# Redesigning a minibinder for a Streptomyces repressor domain

The binder covers a largely helical surface on the C-terminal domain of a transcriptional repressor from Streptomyces mirabilis, where hydrophobic side chains lie among charged ones. The binder itself has 63 residues and two helices. All structures and outcomes here come from computer prediction, with no experimental check.

Target sequence: MISSRTVGRTDWPLPEPPEPDPDNLEGALTAIADAALRRALDPSMVRLGQIAIAHASRFPEIARQVHGAGFWPRRQLVGDLLHRHAATGAIVLDDDPDILAEHFLGMVSGAPARLASFGIVRDADEQERHTRAAVRLFLRSLAPGR

Starting binder: MKEFKLLKAFFDREDRKIFAYAVKNLIYYYKTSGMSDEEAEELIEDLEEVLEELEEEEEEEEE

Predicted complex (target, then binder):
């Protein structure tokens, strides 16, 4: 069920993400997912995304700058983390780490950001369930022996 | 390691400072671009409003 609750500063329901430990892959991915969600649901970020979408045809530089500030660094961070753990043999990468990182970020924050642009935000408990499921699914796809 | 440093910087930052800087650059870019029609003016006003929000919340986080 999708909550009809609107996004606002007083309605910011997500807890602050824990400090990540890059040697704990699951923990680090969970922390990154929580941070990405917290940013995606931030009212100022939602407003900026709405402006970028509304003006994309004529003013495409808005989206380019926003992605340069947020999405591309997050993709690089996840990709570097995946590369590190593949180098130790802890996981197996069947594709480019940047592509896998993009999939990961899409799984954890893509729909929440889109829905927030429409003023629709899931309950915090429901969102946490979706986040944990996405992290587990993503990690299962990277397990050795797949 | 470089990856650990980036990860920690990502969570310790200053995200709102980075976004505020990007918005400032956009405002400057469009103000100096020679575009002066109604849509461009509306965009700049919207960006200035968001910038004010970003800088206000940034100050709160620093306290």
């Amino acid at each position: 069920m999708i909550s009809s609750r609107t996004v606002g500063r007083t309605d910011w329901p997500l807890p602050e993400p824990p400090e990540p430990d890059p040697d704990n892959l699951e923990g680090a991915l969970t922390a990154i997912a929580d941070a990405a969600l917290r940013r995606a649901l931030d009212p100022s970020m939602v407003r900026l995304g709405q402006i970028a979408i509304a003006h994309a045809s004529r003013f495409p530089e808005i989206a380019r700058q926003v992605h340069g500030a947020g999405f591309w660094p997050r993709r690089q961070l996840v990709g570097d983390l995946l590369h590190r753990h593949a180098a130790t043999g802890a996981i197996v990468l069947d594709d480019d780490p940047d592509i896998l990182a993009e999939h990961f970020l899409g799984m954890v924050s893509g729909a929440p950001a889109r829905l927030a642009s429409f003023g629709i935000v899931r309950d915090a408990d429901e969102q946490e369930r979706h986040t944990r499921a996405a992290v587990r699914l993503f990690l299962r796809s990277l397990a050795p022996g797949r | 390691m470089k990856e650990f440093k980036l990860l920690k910087a990502f969570f310790d930052r200053e995200d709102r400072k980075i976004f505020a800087y990007a918005v400032k650059n956009l405002i400057y870019y469009y103000k100096t671009s020679g575009m002066s029609d109604e849509e461009a003016e509306e965009l700049i006003e919207d960006l200035e409003e968001v910038l004010e929000e970003l800088e206000e919340e940034e100050e709160e986080e620093e306290e």

Each mutant is built from and compared with the working design, the best so far. Replacements are always in the binder, and target residues are marked as such.

## Leu7Phe, Ala40Gly, Glu60Lys

Problem: What do Leu7Phe, Ala40Gly and Glu60Lys do to the starting design?

Solution: Predicted affinity holds steady. Phe7 keeps target Leu77, trading target Pro20, Pro22 and Ile32 for Pro73. Gly40 only grazes target Phe59, and position 60 has no lasting contact either way.

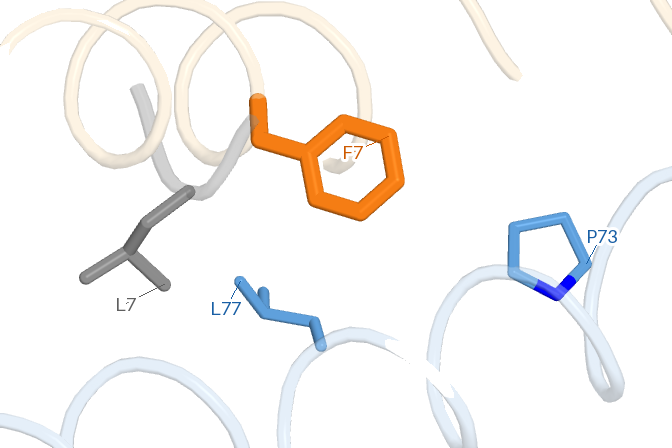
Leu7Phe near target Pro73 and Leu77, with the old side chain gray, the new one orange and target residues blue. Here and below, any dashes link polar atoms that lie close in one sampled model; only those that persist from model to model count as bonds in the text.

## Asp15Gln, Leu43Trp, Asp46Tyr

Problem: How does the binder fare with Asp15Gln, Leu43Trp and Asp46Tyr?

Solution: The modelled interaction gets much weaker, and no reliable pose emerges. Asp15 had paired with target Arg39 and Arg74. Leu43 lay against target His55, Phe59 and Ile62, and Asp46 against target Ile51, where large rings may not fit.

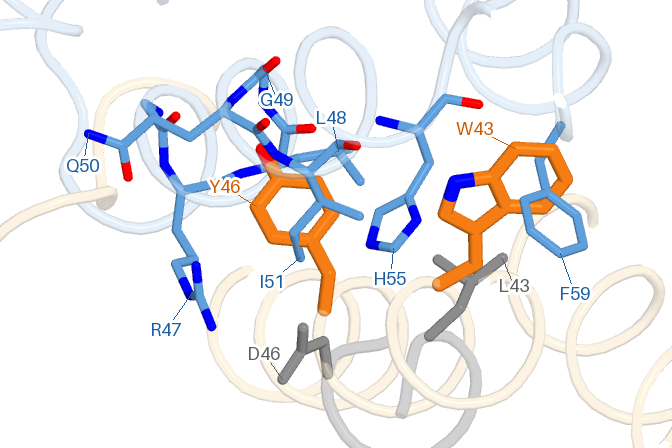
Leu43Trp and Asp46Tyr near target Ile51, His55 and Phe59.

## Leu26Phe, Tyr30Phe, Glu60Arg

Problem: What follows from Leu26Phe and Tyr30Phe in the first helix, with Glu60Arg in the second?

Solution: The mutant is predicted to weaken binding. The binder shifts, and Phe26 keeps target Ile62 and Gln65 but loses Glu61. Phe30 still meets target Phe59 and Ile62, while Arg60 finds no partner.

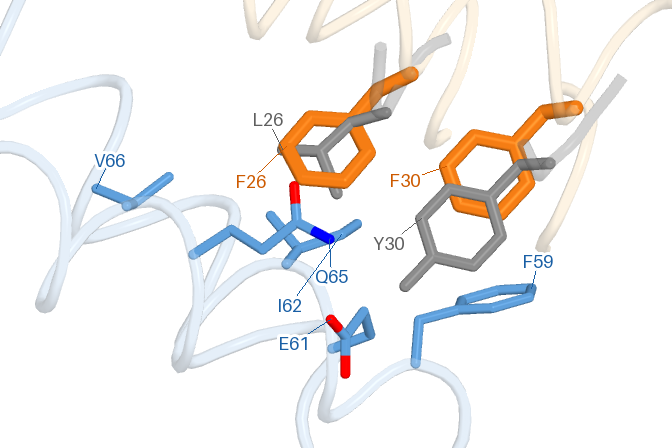
Leu26Phe and Tyr30Phe near target Phe59, Glu61, Ile62 and Gln65.

## Met1Ala, Phe10Val, Asp46Ala

Problem: What happens when Met1Ala, Phe10Val and Asp46Ala shrink three side chains?

Solution: The predicted effect is neutral. In a shifted pose, Ala1 loses target Arg84 and Val10 loses target Ala35, Arg74 and Leu77, while Ala46 retains target Ile51. The lost packing seems dispensable here.

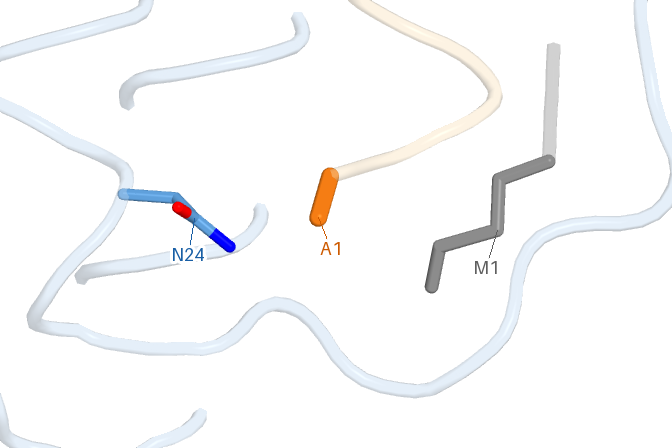
Met1Ala near target Asn24.

## Leu7Glu, Phe10Thr, Asp46Phe

Problem: Where do Leu7Glu, Phe10Thr and Asp46Phe leave the design?

Solution: Predicted affinity falls sharply, leaving the pose uncertain. Polar groups replace side chains that packed against target Leu77, and burying a charge is usually costly. A ring at position 46 is another suspect.

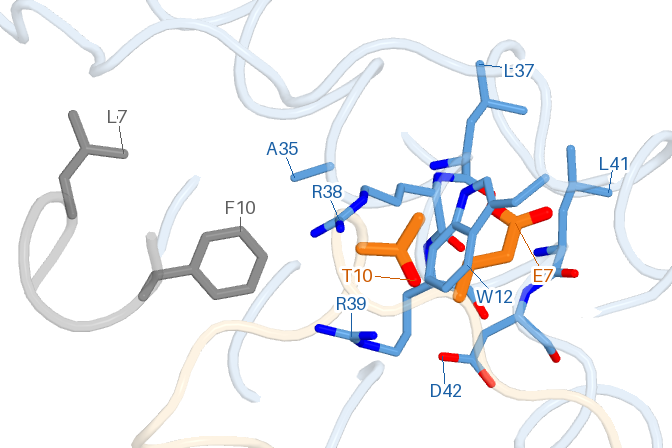
Leu7Glu and Phe10Thr with target Trp12, Ala35, Arg38 and Arg39.

## Phe11Ile, Ala40Ile, Leu47Phe

Problem: What comes of the hydrophobic swaps Phe11Ile, Ala40Ile and Leu47Phe?

Solution: The mutant scores level with the working design. Ile11 gives up target Pro20, Ala31, Ile32 and Ala35, and Ile40 stays on target Phe59. Phe47 settles against target Leu48, Ile51 and Ile62, perhaps offsetting the loss.

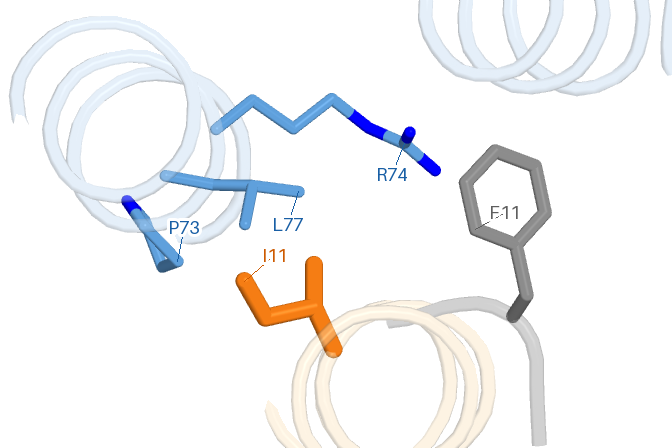
Phe11Ile near target Pro73, Arg74 and Leu77.

## Met1Pro, Phe10Trp, Asp15Asn

Problem: Do Met1Pro, Phe10Trp and Asp15Asn change the prediction?

Solution: The modelled interaction stays about as strong. Pro1 releases target Arg84, while Trp10 leaves target Leu77 and adds Ile32 and Ala36. Uncharged Asn15 still touches target Arg39 but forms no salt bridges, so these appear nonessential.

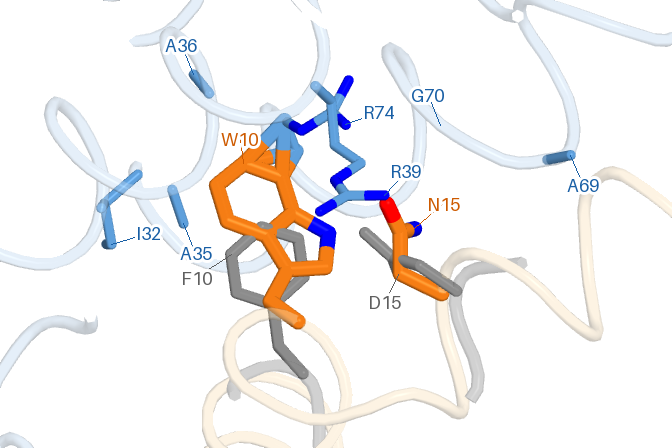
Phe10Trp and Asp15Asn near target Ile32, Ala35, Arg39 and Arg74.

## Glu3Arg, Phe11Val, Val23Leu

Problem: How does the first helix respond to Glu3Arg, Phe11Val and Val23Leu?

Solution: Predicted affinity barely moves. The binder repositions, and Arg3 pairs with target Asp80. Val11 loses target Ile32 and Ala35 but makes a backbone hydrogen bond with target Arg38. Leu23, like valine, rests on target Leu48.

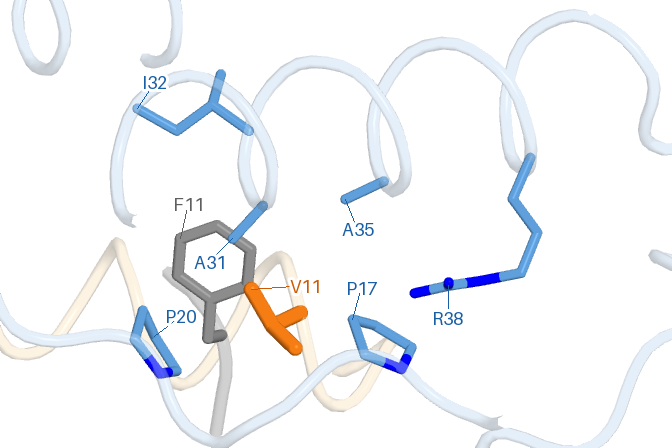
Phe11Val near target Pro20, Ala31 and Arg38.

## Tyr30Phe, Asp37Glu, Glu57Trp

Problem: What is the effect of Tyr30Phe, Asp37Glu and Glu57Trp?

Solution: The predicted effect is strongly negative. The pose moves, and the longer Glu37 in the loop loses aspartate's salt bridge with target Arg58. Phe30 keeps its packing partners but lacks a hydroxyl. Trp57 reaches target Trp12 and Pro43, apparently without compensating.

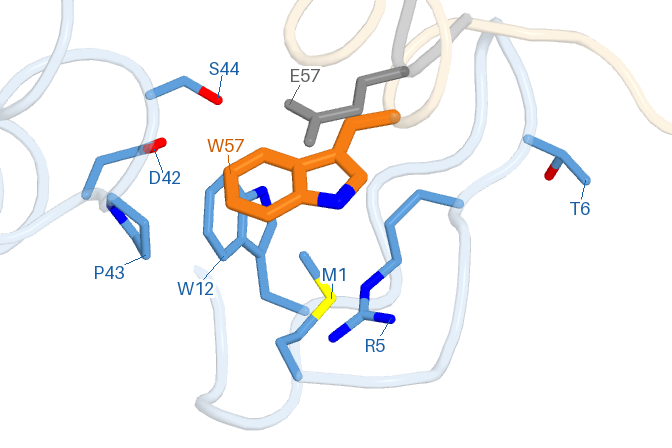
Glu57Trp near target Trp12, Asp42 and Pro43.

## Leu6Met, Lys8Asn, Glu57Trp

Problem: What if Glu57Trp comes with Leu6Met and Lys8Asn instead?

Solution: Binding is predicted to stay much the same. In an altered pose, Met6 has no steady partner, and Asn8 exchanges a salt bridge with target Glu19 for a hydrogen bond to the target Pro18 backbone. Trp57 lies on target Trp12 and Pro13, and seems unlikely to explain the previous drop alone.

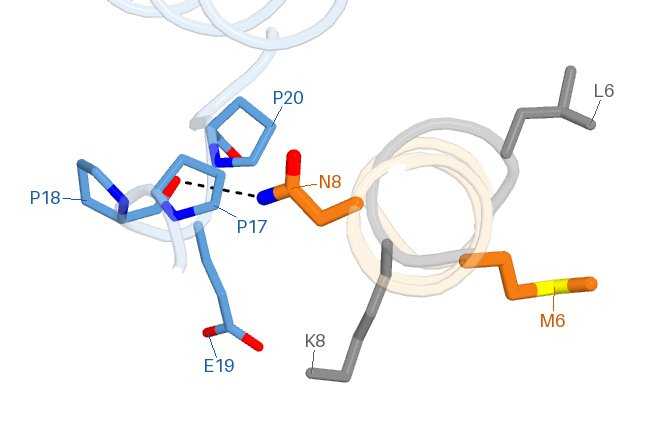
Lys8Asn and Leu6Met with target Pro18, Glu19 and Pro20.

## Leu6Trp, Asp15Glu, Glu49Met

Problem: How do Leu6Trp, Asp15Glu and Glu49Met compare with the working design?

Solution: The predicted effect is negligible. Glu15 keeps the negative charge and the bridges to target Arg39 and Arg74. Trp6 sits more firmly on target Leu77, and Met49 loses only a glancing contact with target Arg47.

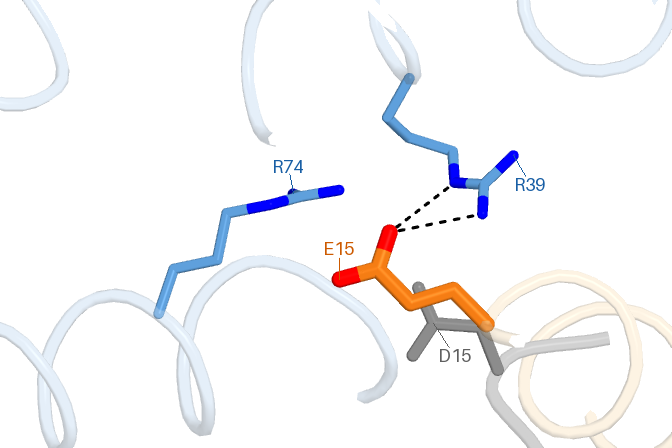
Asp15Glu with target Arg39 and Arg74.

## Glu3Arg, Arg16Gln, Glu39Pro

Problem: What do Glu3Arg, Arg16Gln and Glu39Pro bring?

Solution: This mutant scores below the working design. Arg3 finds no partner, and Gln16 loses the bridge to target Asp42. Pro39 gives up a hydrogen bond to target His55 and a salt bridge with target Arg58, and may also disturb the second helix.

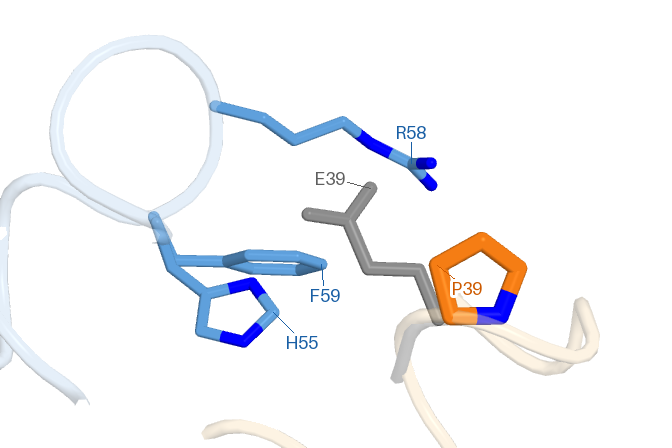
Glu39Pro near target His55, Arg58 and Phe59.

## Phe4Tyr, Phe19Asp, Glu57Asp

Problem: How do Phe4Tyr, Phe19Asp and Glu57Asp play out?

Solution: Predicted affinity rises, and this mutant becomes the working design. Asp19 gives up packing on target Val66, Ala69 and Gly70, keeps target Met45 and takes over the bridge to target Arg39 from binder Asp15. Tyr4 stays on target Pro22. The shorter Asp57 withdraws from target Asp42, possibly easing repulsion. The credit cannot be divided.

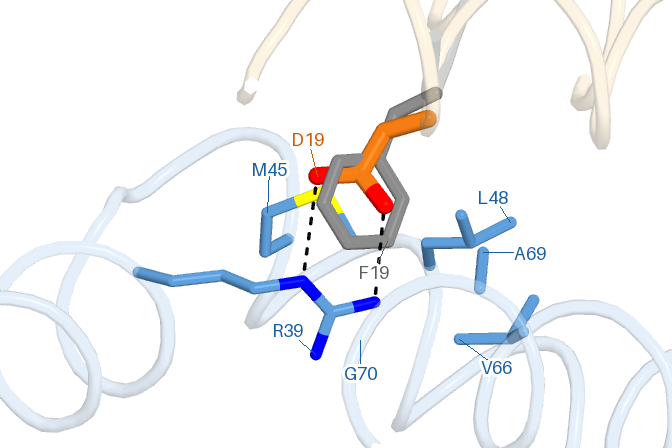
Phe19Asp near target Arg39, Met45 and Val66.

## Leu7Trp, Tyr30Glu, Ala40Phe

Problem: What results from adding Leu7Trp, Tyr30Glu and Ala40Phe?

Solution: The trio is predicted to weaken binding greatly, with no dependable pose. Leu7 had touched target Leu77, and both Tyr30 and Ala40 lay on target Phe59. Added bulk, or a charge replacing the ring against that hydrophobic patch, could be responsible.

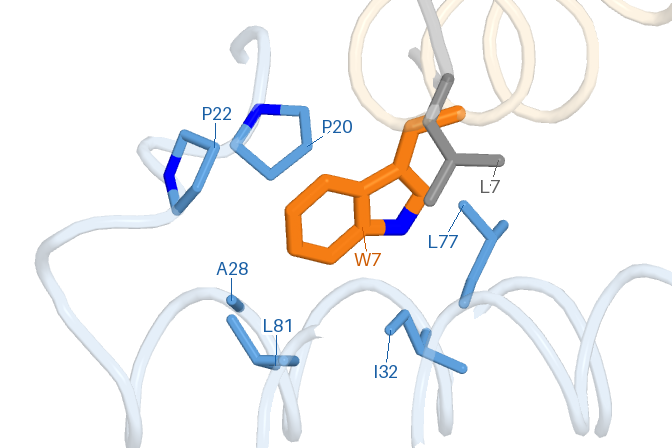
Leu7Trp near target Ile32, Leu77 and Leu81.

## Lys5Arg, Glu39Tyr, Val50Tyr

Problem: Which way do Lys5Arg, Glu39Tyr and Val50Tyr move the prediction?

Solution: The mutant scores far below the working design and cannot be placed with confidence. Lys5 had no steady contact, so suspicion falls on the tyrosines. Tyr39 cannot form a salt bridge with target Arg58, and Tyr50 may crowd target Arg47 and Leu48.

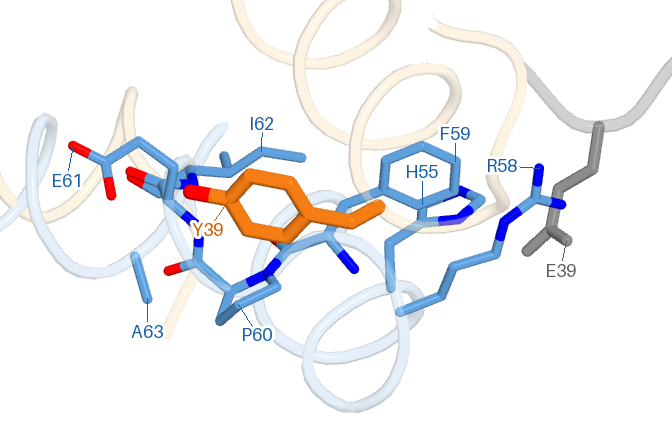
Glu39Tyr near target His55, Arg58 and Phe59.

## Arg16Phe, Asp19Ala, Val50Ile

Problem: What do Arg16Phe, Asp19Ala and Val50Ile do together?

Solution: The modelled interaction gets stronger, making this the working design. Phe16 trades a salt bridge with target Asp42 for packing against target Arg38 and Asp42. Ala19 keeps target Met45 without the Arg39 bridge, and Ile50 keeps target Arg47 and Leu48. The pose also shifts, bringing binder Glu3 to target Pro18 and His85, so no single cause stands out.

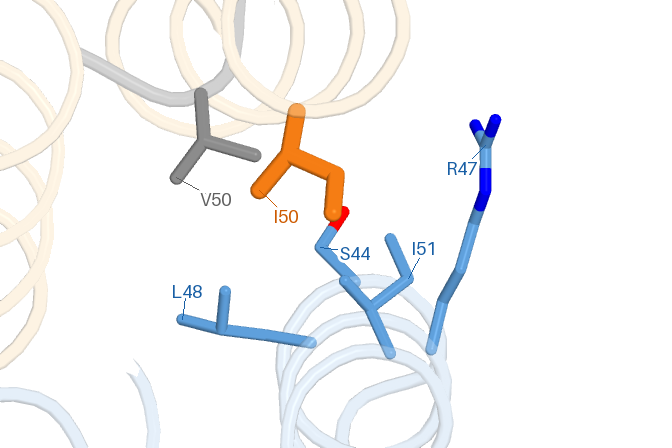
Val50Ile near target Arg47, Leu48 and Ile51.

## Glu14Ile, Ile18Ala, Tyr30Phe

Problem: What happens to the design with Glu14Ile, Ile18Ala and Tyr30Phe?

Solution: Predicted affinity falls steeply, and the binder moves. Ile14 loses a hydrogen bond to target Trp12, and Ala18 no longer packs against that ring. Without a hydroxyl, Phe30 cannot bond to the backbone of target Phe59 and Glu61. Every mutant with Tyr30Phe scores lower, though it never appears alone.

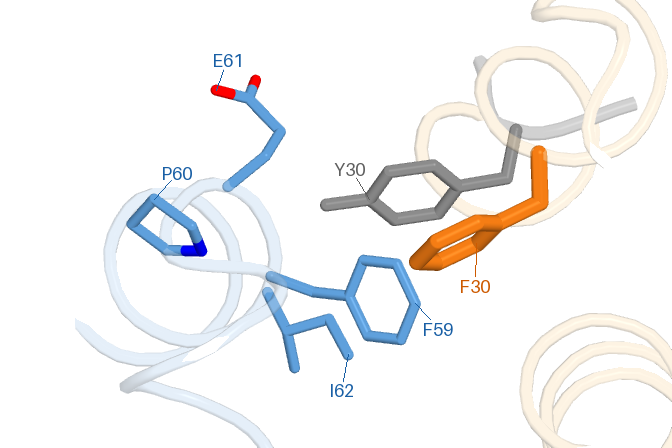
Tyr30Phe near target Phe59, Glu61 and Ile62.

## Lys2Glu, Ala19Tyr, Leu54Lys

Problem: How does the binder take Lys2Glu, Ala19Tyr and Leu54Lys?

Solution: The predicted effect is heavily negative, and the pose is unresolved. Lys2 had only brushed target Asn24, and Leu54 target Ser44 and Met45. Tyr19 might crowd target Met45 in the current pose, but the starting design accommodated phenylalanine there, so the cause is unclear.

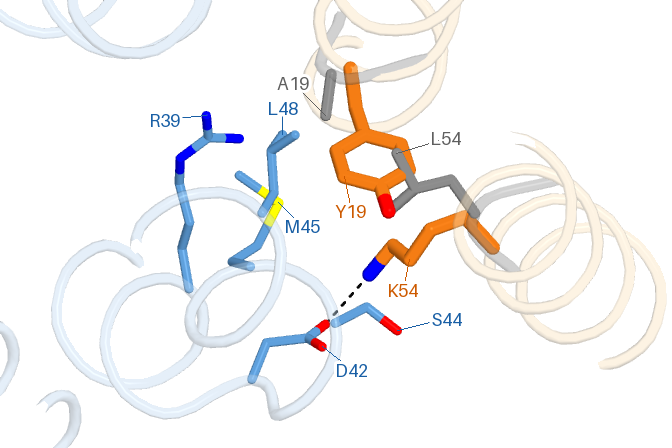
Ala19Tyr and Leu54Lys near target Arg39, Ser44 and Met45.

## What this target wants

The best design carries Phe4Tyr, Arg16Phe, Phe19Ala, Val50Ile and Glu57Asp, and is predicted to bind more strongly than the start.

Final binder: MKEYKLLKAFFDREDFKIAAYAVKNLIYYYKTSGMSDEEAEELIEDLEEILEELEEDEEEEEE

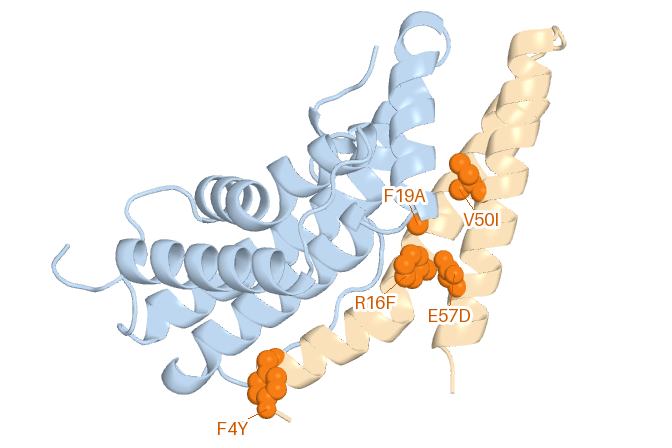
The final complex, with the target pale blue, the binder pale orange and changed side chains as orange spheres.

The predictions favor hydrophobic binder residues at positions 26, 30, 40 and 43 around target Phe59 and Ile62, with Tyr30 offering its hydroxyl to the target backbone. Beside them, binder Asp37 and Glu39 supply negative charge for target Arg58.

Along the first helix, they favor hydrophobic residues at 7, 10 and 11 near target Leu77, with some freedom of size, and Glu14 and Ile18 against target Trp12. The best design also has Phe16 against target Arg38, a small Ala19 on target Met45 and a branched Ile50 on target Leu48.

Because replacements always come in groups, the warnings are tentative. The predictions argue against large rings at binder positions 43, 46 and 50, glutamate or tryptophan at 7, replacing Tyr30, and giving up the salt bridges to target Arg58.